Student: Here are the two sequences. The target is a polyhydroxyalkanoic acid system family protein from Candidatus Accumulibacter: MSEIIIRRRHDKSLAEARTAAEHMAGELQEEFGLDYAWDGNRMRFKRPGVTGELTLDEKEVSLSIRLGLLLFAVKPAIERAAHRYFDENFPV
The starting binder, a nanobody numbered straight along its chain, is: EVQLQASGGGLVQAGGSLRLSCAASRSILPFFTVGWYRQAPGKQRELVASIRSNGSTNYPDSVKGRFAISRDNAENTVYLQMNSLKPEDTAVYYCNTRLIRFVQFWGQGTQVTVSS

Structure prediction before any mutation:
């Protein structure tokens, strides 16, 4: 129910896009304790209060985030942060 | 948004103790890392204690063994117990809550002054 969806075009190869996604996930694993795993071109991630997936294809990166109830008050901040991470790692 | 209220600063003699409090306006502390930072005049702001959501703590060597951070989730408050204070601990102390790099909130500072 409380879900953030972001889609963004990219001009990277699939391999480059995967490297960018791993850079983002690595920072978040280190700082935030976000665990992640790949299933093909789909990265699933989780920690207490946050789950989601990032999907890569040749032209687009998609992000879906589900938030636990206690994080609803900061949902707008989380969404803005997701866009800023994408700006850094998937610049247009 | 989340607001943080830092309090408990003041003037204390060297060797004394103070307890700082950081109260959050929302029940978010179980998910955030809380940190105490200090900044003395002419110096960069530095971390002096942090407590992660899982309860693990971290301290720089300069305060290790003298400062202790603790969290009371029922009160939405984090404490910094400062013992064996030295004049070099004189600074403005700030609390911070952080989920990720771009999702964090700062409190206003509270002055700690340690006289020799």
């Amino acid at each position: 129910m409380s879900e953030i969806i972001i889609r963004r075009r990219h001009d990277k190869s699939l391999a480059e896009a995967r490297t960018a996604a791993e850079h983002m996930a690595g920072e978040l694993q280190e700082e935030f304790g976000l665990d992640y795993a790949w299933d093909g071109n789909r990265m699933r991630f989780k920690r207490p209060g946050v789950t989601g997936e990032l999907t890569l294809d040749e032209k687009e990166v998609s992000l879906s985030i589900r938030l636990g109830l206690l994080l609803f008050a900061v949902k707008p901040a989380i969404e803005r942060a997701a866009h800023r991470y994408f700006d850094e790692n998937f610049p247009v | 948004e989340v607001q943080l209220q830092a309090s408990g600063g003041g003037l204390v003699q060297a060797g004394g103790s103070l307890r700082l409090s950081c109260a959050a306006s929302r029940s978010i502390l179980p998910f955030f890392t809380v940190g105490w930072y200090r900044q003395a005049p002419g110096k960069q702001r530095e971390l002096v204690a942090s407590i992660r959501s899982n309860g693990s703590t971290n301290y720089p060597d300069s305060v290790k063994g003298r400062f202790a951070i603790s969290r009371d989730n029922a009160e939405n408050t984090v404490y910094l117990q400062m013992n064996s204070l030295k004049p070099e601990d004189t600074a403005v102390y700030y609390c911070n809550t952080r989920l990720i790099r771009f999702v964090q909130f700062w409190g206003q500072g509270t002055q700690v002054t340690v006289s020799s």
Where do they meet?

Tutor: On a target surface with two characters. One part is greasy: F32, L70, L71, A77, I78 and A81, with V74 and P48 on nearby loops. The other is acidic: E27, E30, E31 and E88, with the basic residues R47 and R84 close by. In the starting design, binder residues F31 and F32 from CDR1 sit on the greasy side. CDR3 supplies the rest: R98 and R101 pair with the acids, while L99, I100, F102, V103 and F105 pack on nonpolar and aromatic surface. Every structure and every binding effect we discuss is computed, and none has been measured.

Student: The starting design is the current lead, then. Take the mutation I100T. I100 sits in CDR3 and packs on target L28 and F32. What happens with threonine?

Tutor: The design is expected to bind about as well as the lead, which stays unchanged. T100 still touches L28 and trades F32 for Y85. Threonine is smaller and more polar than isoleucine, but it keeps a methyl group, which may be enough at this spot.

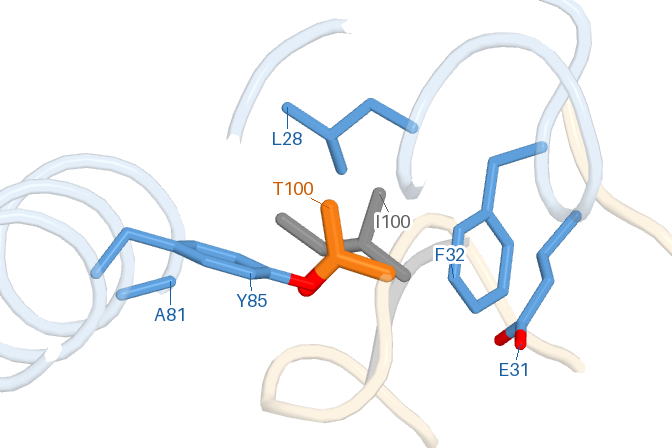
I100T, with the old side chain in gray, the new one in orange and target residues L28, F32 and Y85 among those in blue. Here and below, any dashes link polar atoms that lie close in one sampled model; some don't hold up in repeat predictions, and the text doesn't count them.

Student: Next, L99V+F105M, both in CDR3. L99 packs on target F32 and I78, and F105 packs on V74.

Tutor: This one is expected to be a weaker binder, so the lead stands. The model gives no reliable placement for the pair, so there are no new contacts to read. Valine is smaller than leucine and methionine lacks an aromatic ring, so either could fill its place less well. The pair alone can't say which matters more.

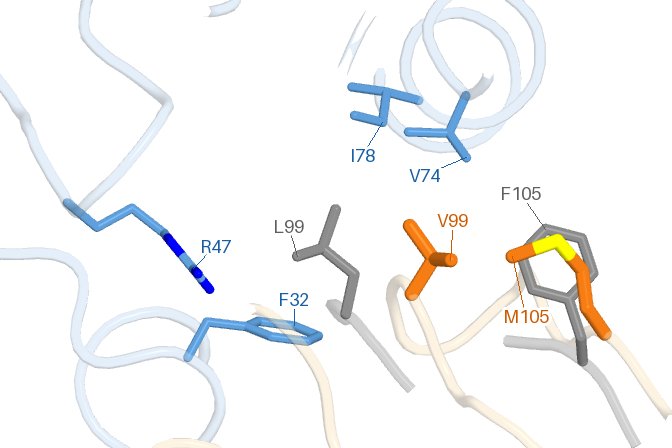
L99V+F105M beside target residues F32, I78 and V74.

Student: What about R101L? R101 forms salt bridges with target E27 and E88, and its backbone hydrogen-bonds to E31.

Tutor: It is a weaker binder by prediction, and the lead keeps its arginine. The leucine's position is uncertain, but the chemistry is plain: it has no charge to offer two glutamates, which probably accounts for the loss.

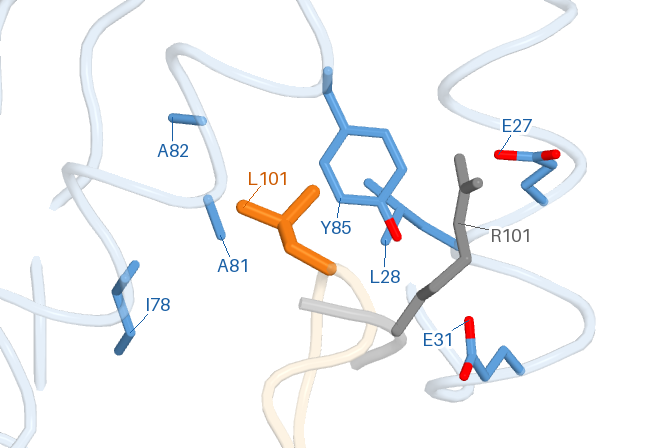
R101L, laid onto the earlier design's pose, near target residues E27, E31 and Y85.

Student: Now F31L in CDR1. F31 packs on target P48, L70 and L71, and its backbone hydrogen-bonds to R47.

Tutor: Here the design is expected to be a stronger binder, and F31L is carried into the current lead. L31 stays on L70 and L71, but this model no longer shows the contacts with P48 and R47. The contact list therefore doesn't explain the gain. Perhaps a slimmer, flexible side chain simply suits the two leucines better.

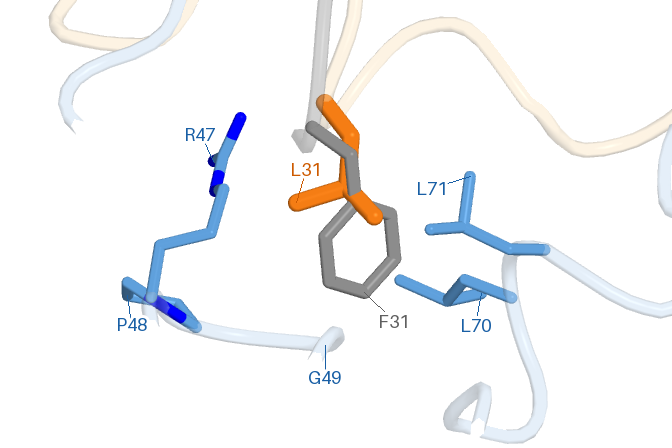
F31L against target residues L70, L71, P48 and R47.

Student: With L31 in place, consider F105L. F105 sits late in CDR3 and packs on target V74.

Tutor: That is expected to be a much weaker binder, and F105 stays. L105 makes no lasting contact with the target, although I100 picks up Y85. Leucine is still greasy, so the likely loss is the broad aromatic ring that covered V74.

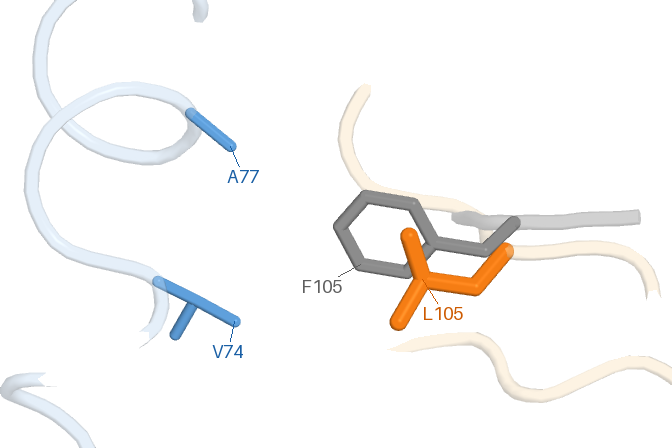
F105L near target residues V74 and A77.

Student: I100F+R101L changes two neighbors. I100 packs on target L28 and F32, while R101 holds E27 and E88 and hydrogen-bonds to E31 through its backbone.

Tutor: The prediction is a much weaker binder, so neither mutation is kept. Neither new side chain can be placed with confidence. Losing the arginine's charge probably hurts, since R101L alone was also predicted weaker, before F31L came in. What phenylalanine does at 100 can't be separated out.

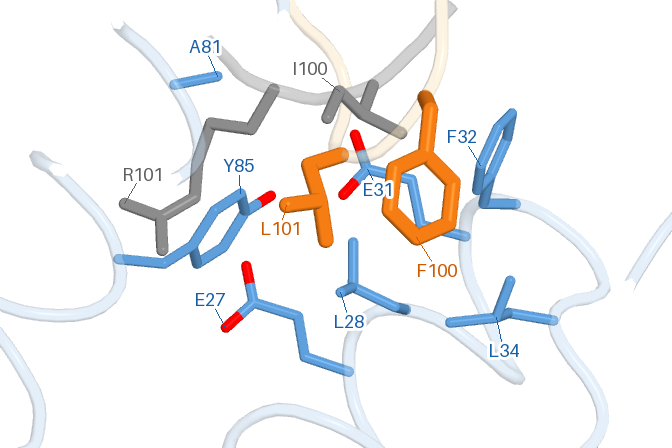
I100F+R101L, laid onto the earlier design's pose, near target residues E27, L28, E31 and F32.

Student: And N54D, in CDR2? N54 has no steady contact with the target.

Tutor: No real change is expected, and the lead stays as it is. D54 doesn't touch the target either. With nothing within reach, the added negative charge seems to matter little.

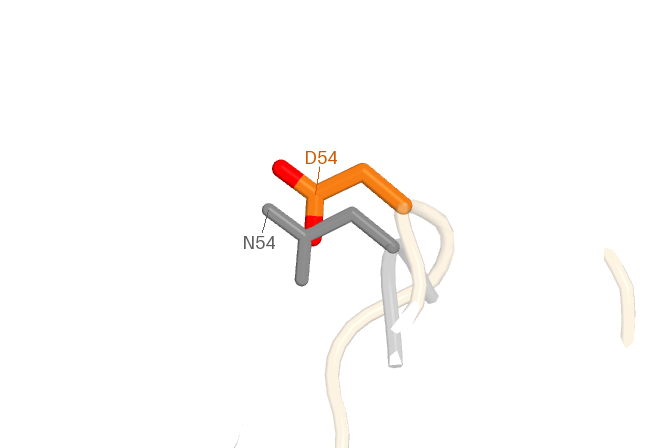
N54D, with no target residue close enough to be drawn.

Student: F102D is a bigger swap. F102 in CDR3 packs on target A81, R84, Y85 and E88.

Tutor: It is expected to be a much weaker binder, so F102 remains. D102 keeps A81 and gains a salt bridge with R84, but gives up Y85 and E88. Around it, R98 now packs on F32 and R101 on Y85, while L99 leaves F32. One new salt bridge apparently doesn't repay the loss of a large aromatic side chain.

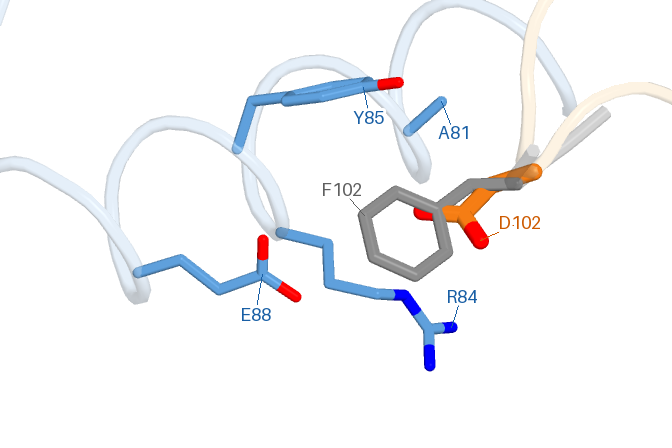
F102D among target residues A81, R84, Y85 and E88.

Student: How about V34T in CDR1? V34 doesn't reach the target.

Tutor: The design is predicted to bind about equally well, and the lead isn't replaced. T34 makes no target contact either. The two side chains are similar in size, so a small effect is unsurprising.

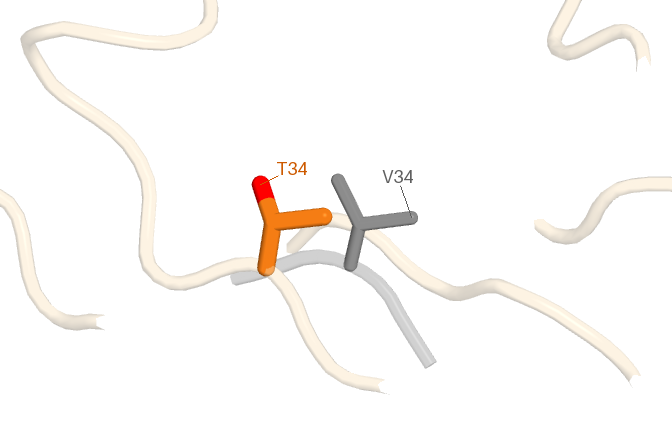
V34T, with no target residue close enough to be drawn.

Student: Then a triple, T33N+S53V+I100T. T33 in CDR1 and S53 in CDR2 have no steady target contact, and I100 packs on L28 and F32.

Tutor: This is expected to be a stronger binder, and all three mutations join F31L in the current lead. The N33 side chain hydrogen-bonds to the backbone of E31, V53 packs on P48, and T100 sits on L28 and Y85. Binder R52, itself unchanged, now forms a salt bridge with E31 and hydrogen-bonds to the backbone of E30. In exchange, R98 gives up its salt bridge with E31 for packing on F32, and L99 leaves F32. The new polar and greasy contacts may both help. I100T alone made little predicted difference in the starting design, but the shares of the three can't be divided.

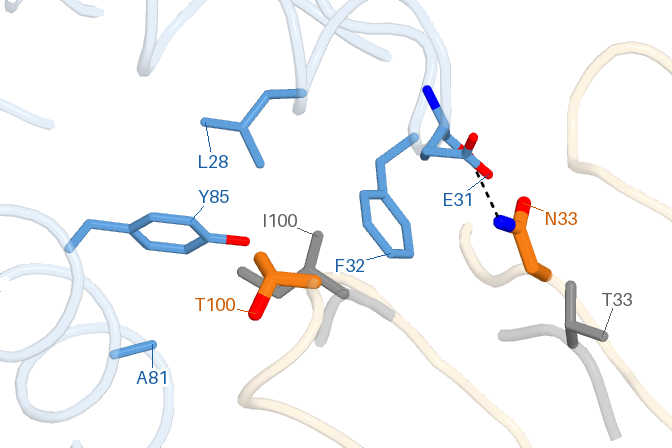
I100T and T33N, two of the three mutations, near target residues L28, E31 and Y85.

Student: From that lead, L31A+R98P+L99E. L31 now packs on target P48, G49, L70 and L71, with a backbone hydrogen bond to R47. R98 packs on F32, and L99 on I78.

Tutor: A much weaker binder is expected, and none of the three is adopted. The model can't settle where the new residues go. Alanine is small for the greasy patch and glutamate brings charge to I78, so both are plausible culprits, but the damage can't be assigned to any one mutation.

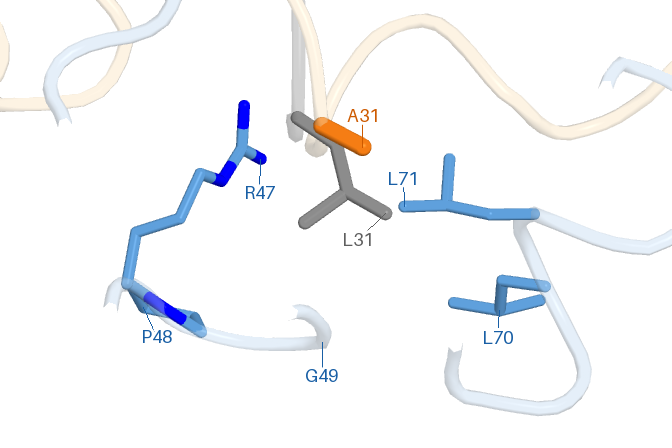
L31A, one of the three mutations, near target residues R47, P48, L70 and L71.

Student: L31K+R98D also touches positions 31 and 98. The old contacts are the same: L31 on the P48, G49, L70 and L71 patch with its backbone bond to R47, and R98 on F32.

Tutor: Again a much weaker binder is predicted, and the lead holds. Yet K31 keeps the backbone bond and everything but G49, and D98 still packs on F32, so the contacts explain little. Charge may be the problem: lysine puts a positive group near R47 and the leucines, and aspartate puts a negative one in an acidic neighborhood.

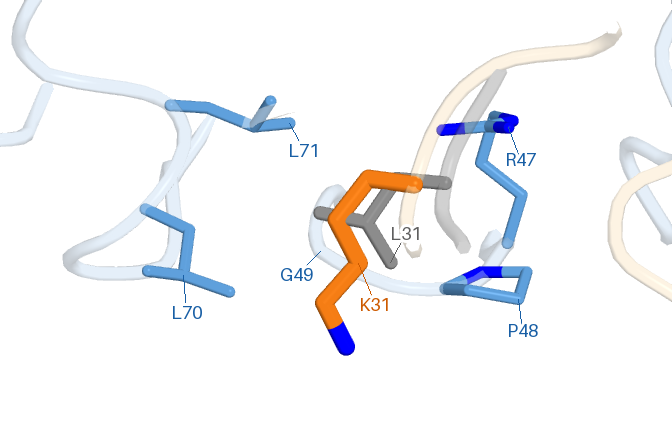
L31K, one of the two mutations, near target residues R47, P48, L70 and L71.

Student: R101L again, but in the newer lead. Here R101 has salt bridges with E27 and E88, packs on E27 and Y85, and hydrogen-bonds to Y85 through its backbone.

Tutor: It is expected to be a much weaker binder, so R101 stays. L101 keeps only the backbone bond to Y85, and R52 loses its hydrogen bond to the backbone of E30. As before, the missing positive charge is the likeliest reason.

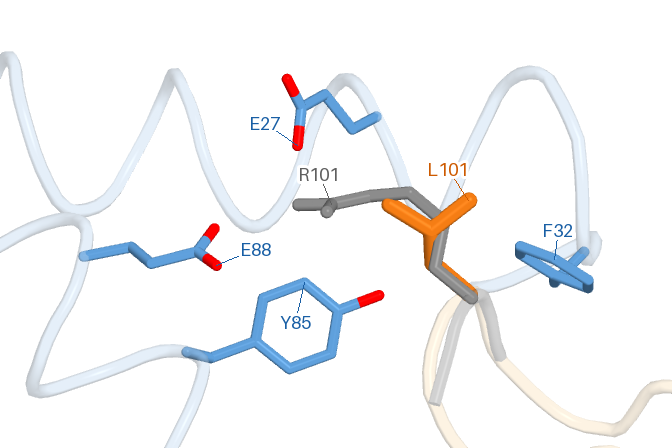
R101L in the newer lead, near target residues E27, Y85 and E88.

Student: What does T100V do? T100 packs on target L28 and Y85.

Tutor: Binding is predicted to hold level, and threonine stays in the lead. V100 touches the same two residues, while L99 gains L71 and R101 gains F32. Valine and threonine are nearly the same size, which fits the similar result.

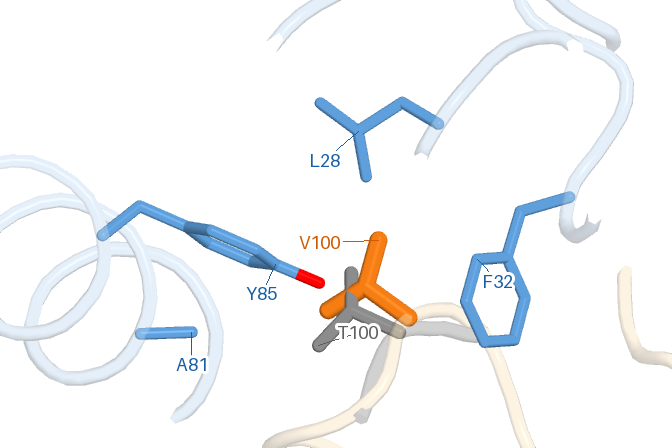
T100V near target residues L28 and Y85.

Student: Next is N33T+V53S+F102Y. N33 hydrogen-bonds to the backbone of E31, V53 packs on P48, and F102 covers A81, R84, Y85 and E88.

Tutor: The design is expected to be a much weaker binder, and the lead is unchanged. Y102 keeps all of F102's contacts and adds a hydrogen bond to E88. T33 and S53, however, lose their target contacts, R52 loses its salt bridge with E31, and R101 its backbone bond to Y85. T100 gains F32. The lost contacts around 33 and 53 are the likelier cause, though tyrosine's own effect remains unknown.

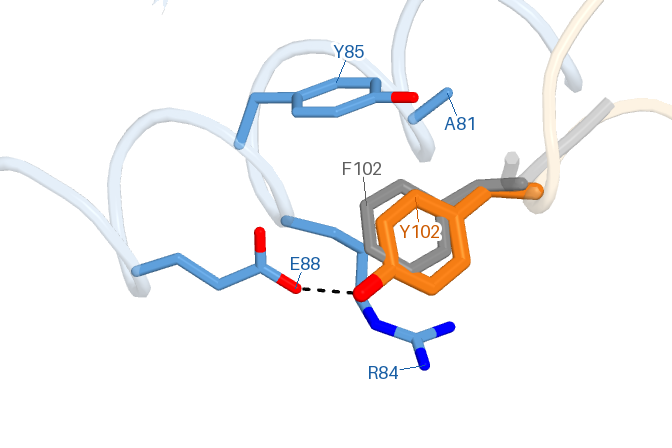
F102Y, one of the three mutations, among target residues A81, R84, Y85 and E88.

Student: And P30S+V34T, both in CDR1? Neither P30 nor V34 has a steady target contact.

Tutor: This pair is expected to be a stronger binder, and both mutations enter the current lead. S30 only grazes L70, and T34 still touches nothing. R52 shifts its backbone hydrogen bond from E30 to E31. These small changes don't really explain the gain. V34T alone did little in an earlier lead, but that doesn't prove P30S is responsible.

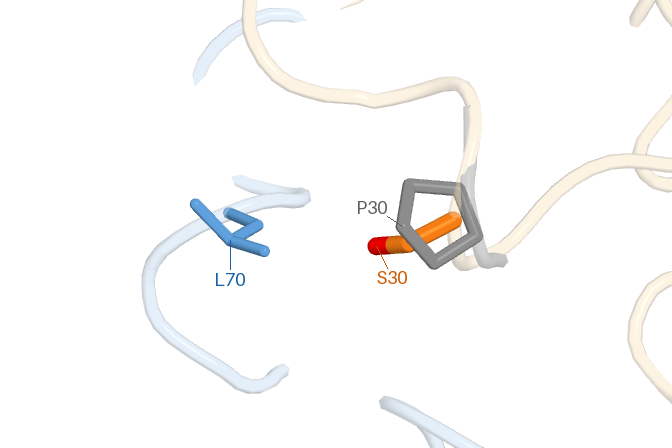
P30S, one of the two mutations, near target residue L70.

Student: Consider N33D, then. N33's side chain hydrogen-bonds to the backbone of E31.

Tutor: A much weaker binder is predicted, and N33 is retained. D33 has no steady target contact, T100 swaps L28 for F32, and R101 loses its backbone bond to Y85. Aspartate is close to asparagine in size but negatively charged, so repulsion from E31 is a reasonable explanation.

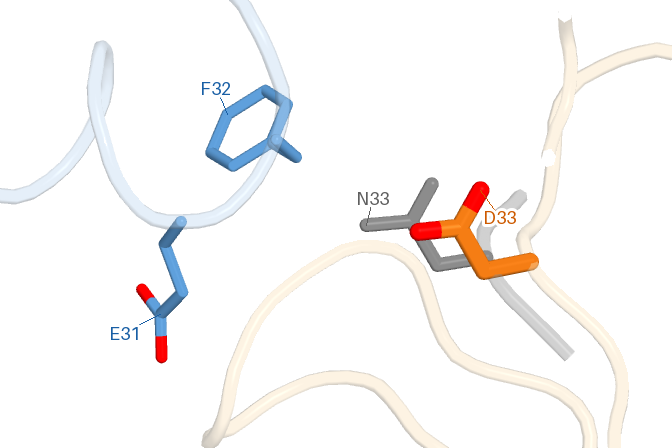
N33D near target residues E31 and F32.

Student: So which design is best overall?

Tutor: The one carrying P30S, F31L, T33N, V34T, S53V and I100T, which is predicted to be a far stronger binder than the start: EVQLQASGGGLVQAGGSLRLSCAASRSILSLFNTGWYRQAPGKQRELVASIRVNGSTNYPDSVKGRFAISRDNAENTVYLQMNSLKPEDTAVYYCNTRLTRFVQFWGQGTQVTVSS

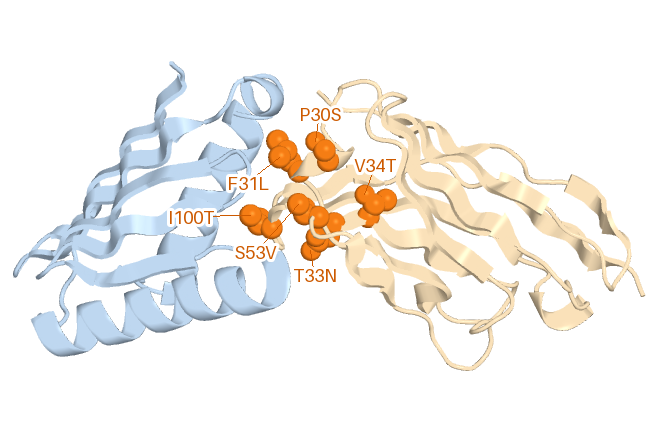
The whole final complex, with the target in pale blue, the binder in pale orange and the side chains that differ from the start as orange spheres.

Student: What does this target want from a binder?

Tutor: The predictions favor matching each part of the surface in kind. Facing E27 and E88, position 101 needs a positive charge; leucine there is predicted to weaken binding every time. Positions 102 and 105 favor phenylalanine. Aspartate at 102 and leucine at 105 are each expected to cost a lot, while tyrosine at 102 is untested by itself.

At 31, leucine is favored over phenylalanine on the L70 and L71 patch. Alanine and lysine appear only in weaker combinations, so they are doubtful rather than excluded. At 33, a neutral asparagine that can reach the backbone of E31 looks valuable, and an acid is best avoided. Valine at 53 and arginine at 52 appear to support that corner, though neither was tested alone.

Position 100 is forgiving: isoleucine, threonine and valine are predicted to do about equally well in the comparisons made. L99 probably belongs on the greasy surface near I78, but its replacements were always combined with others. Positions 30, 34 and 54 lie at or beyond the edge of the contact, and the gain from P30S+V34T remains unexplained. Above all, the predictions advise against adding negative charge beside the target's glutamates, or giving up broad greasy contact for a single new salt bridge.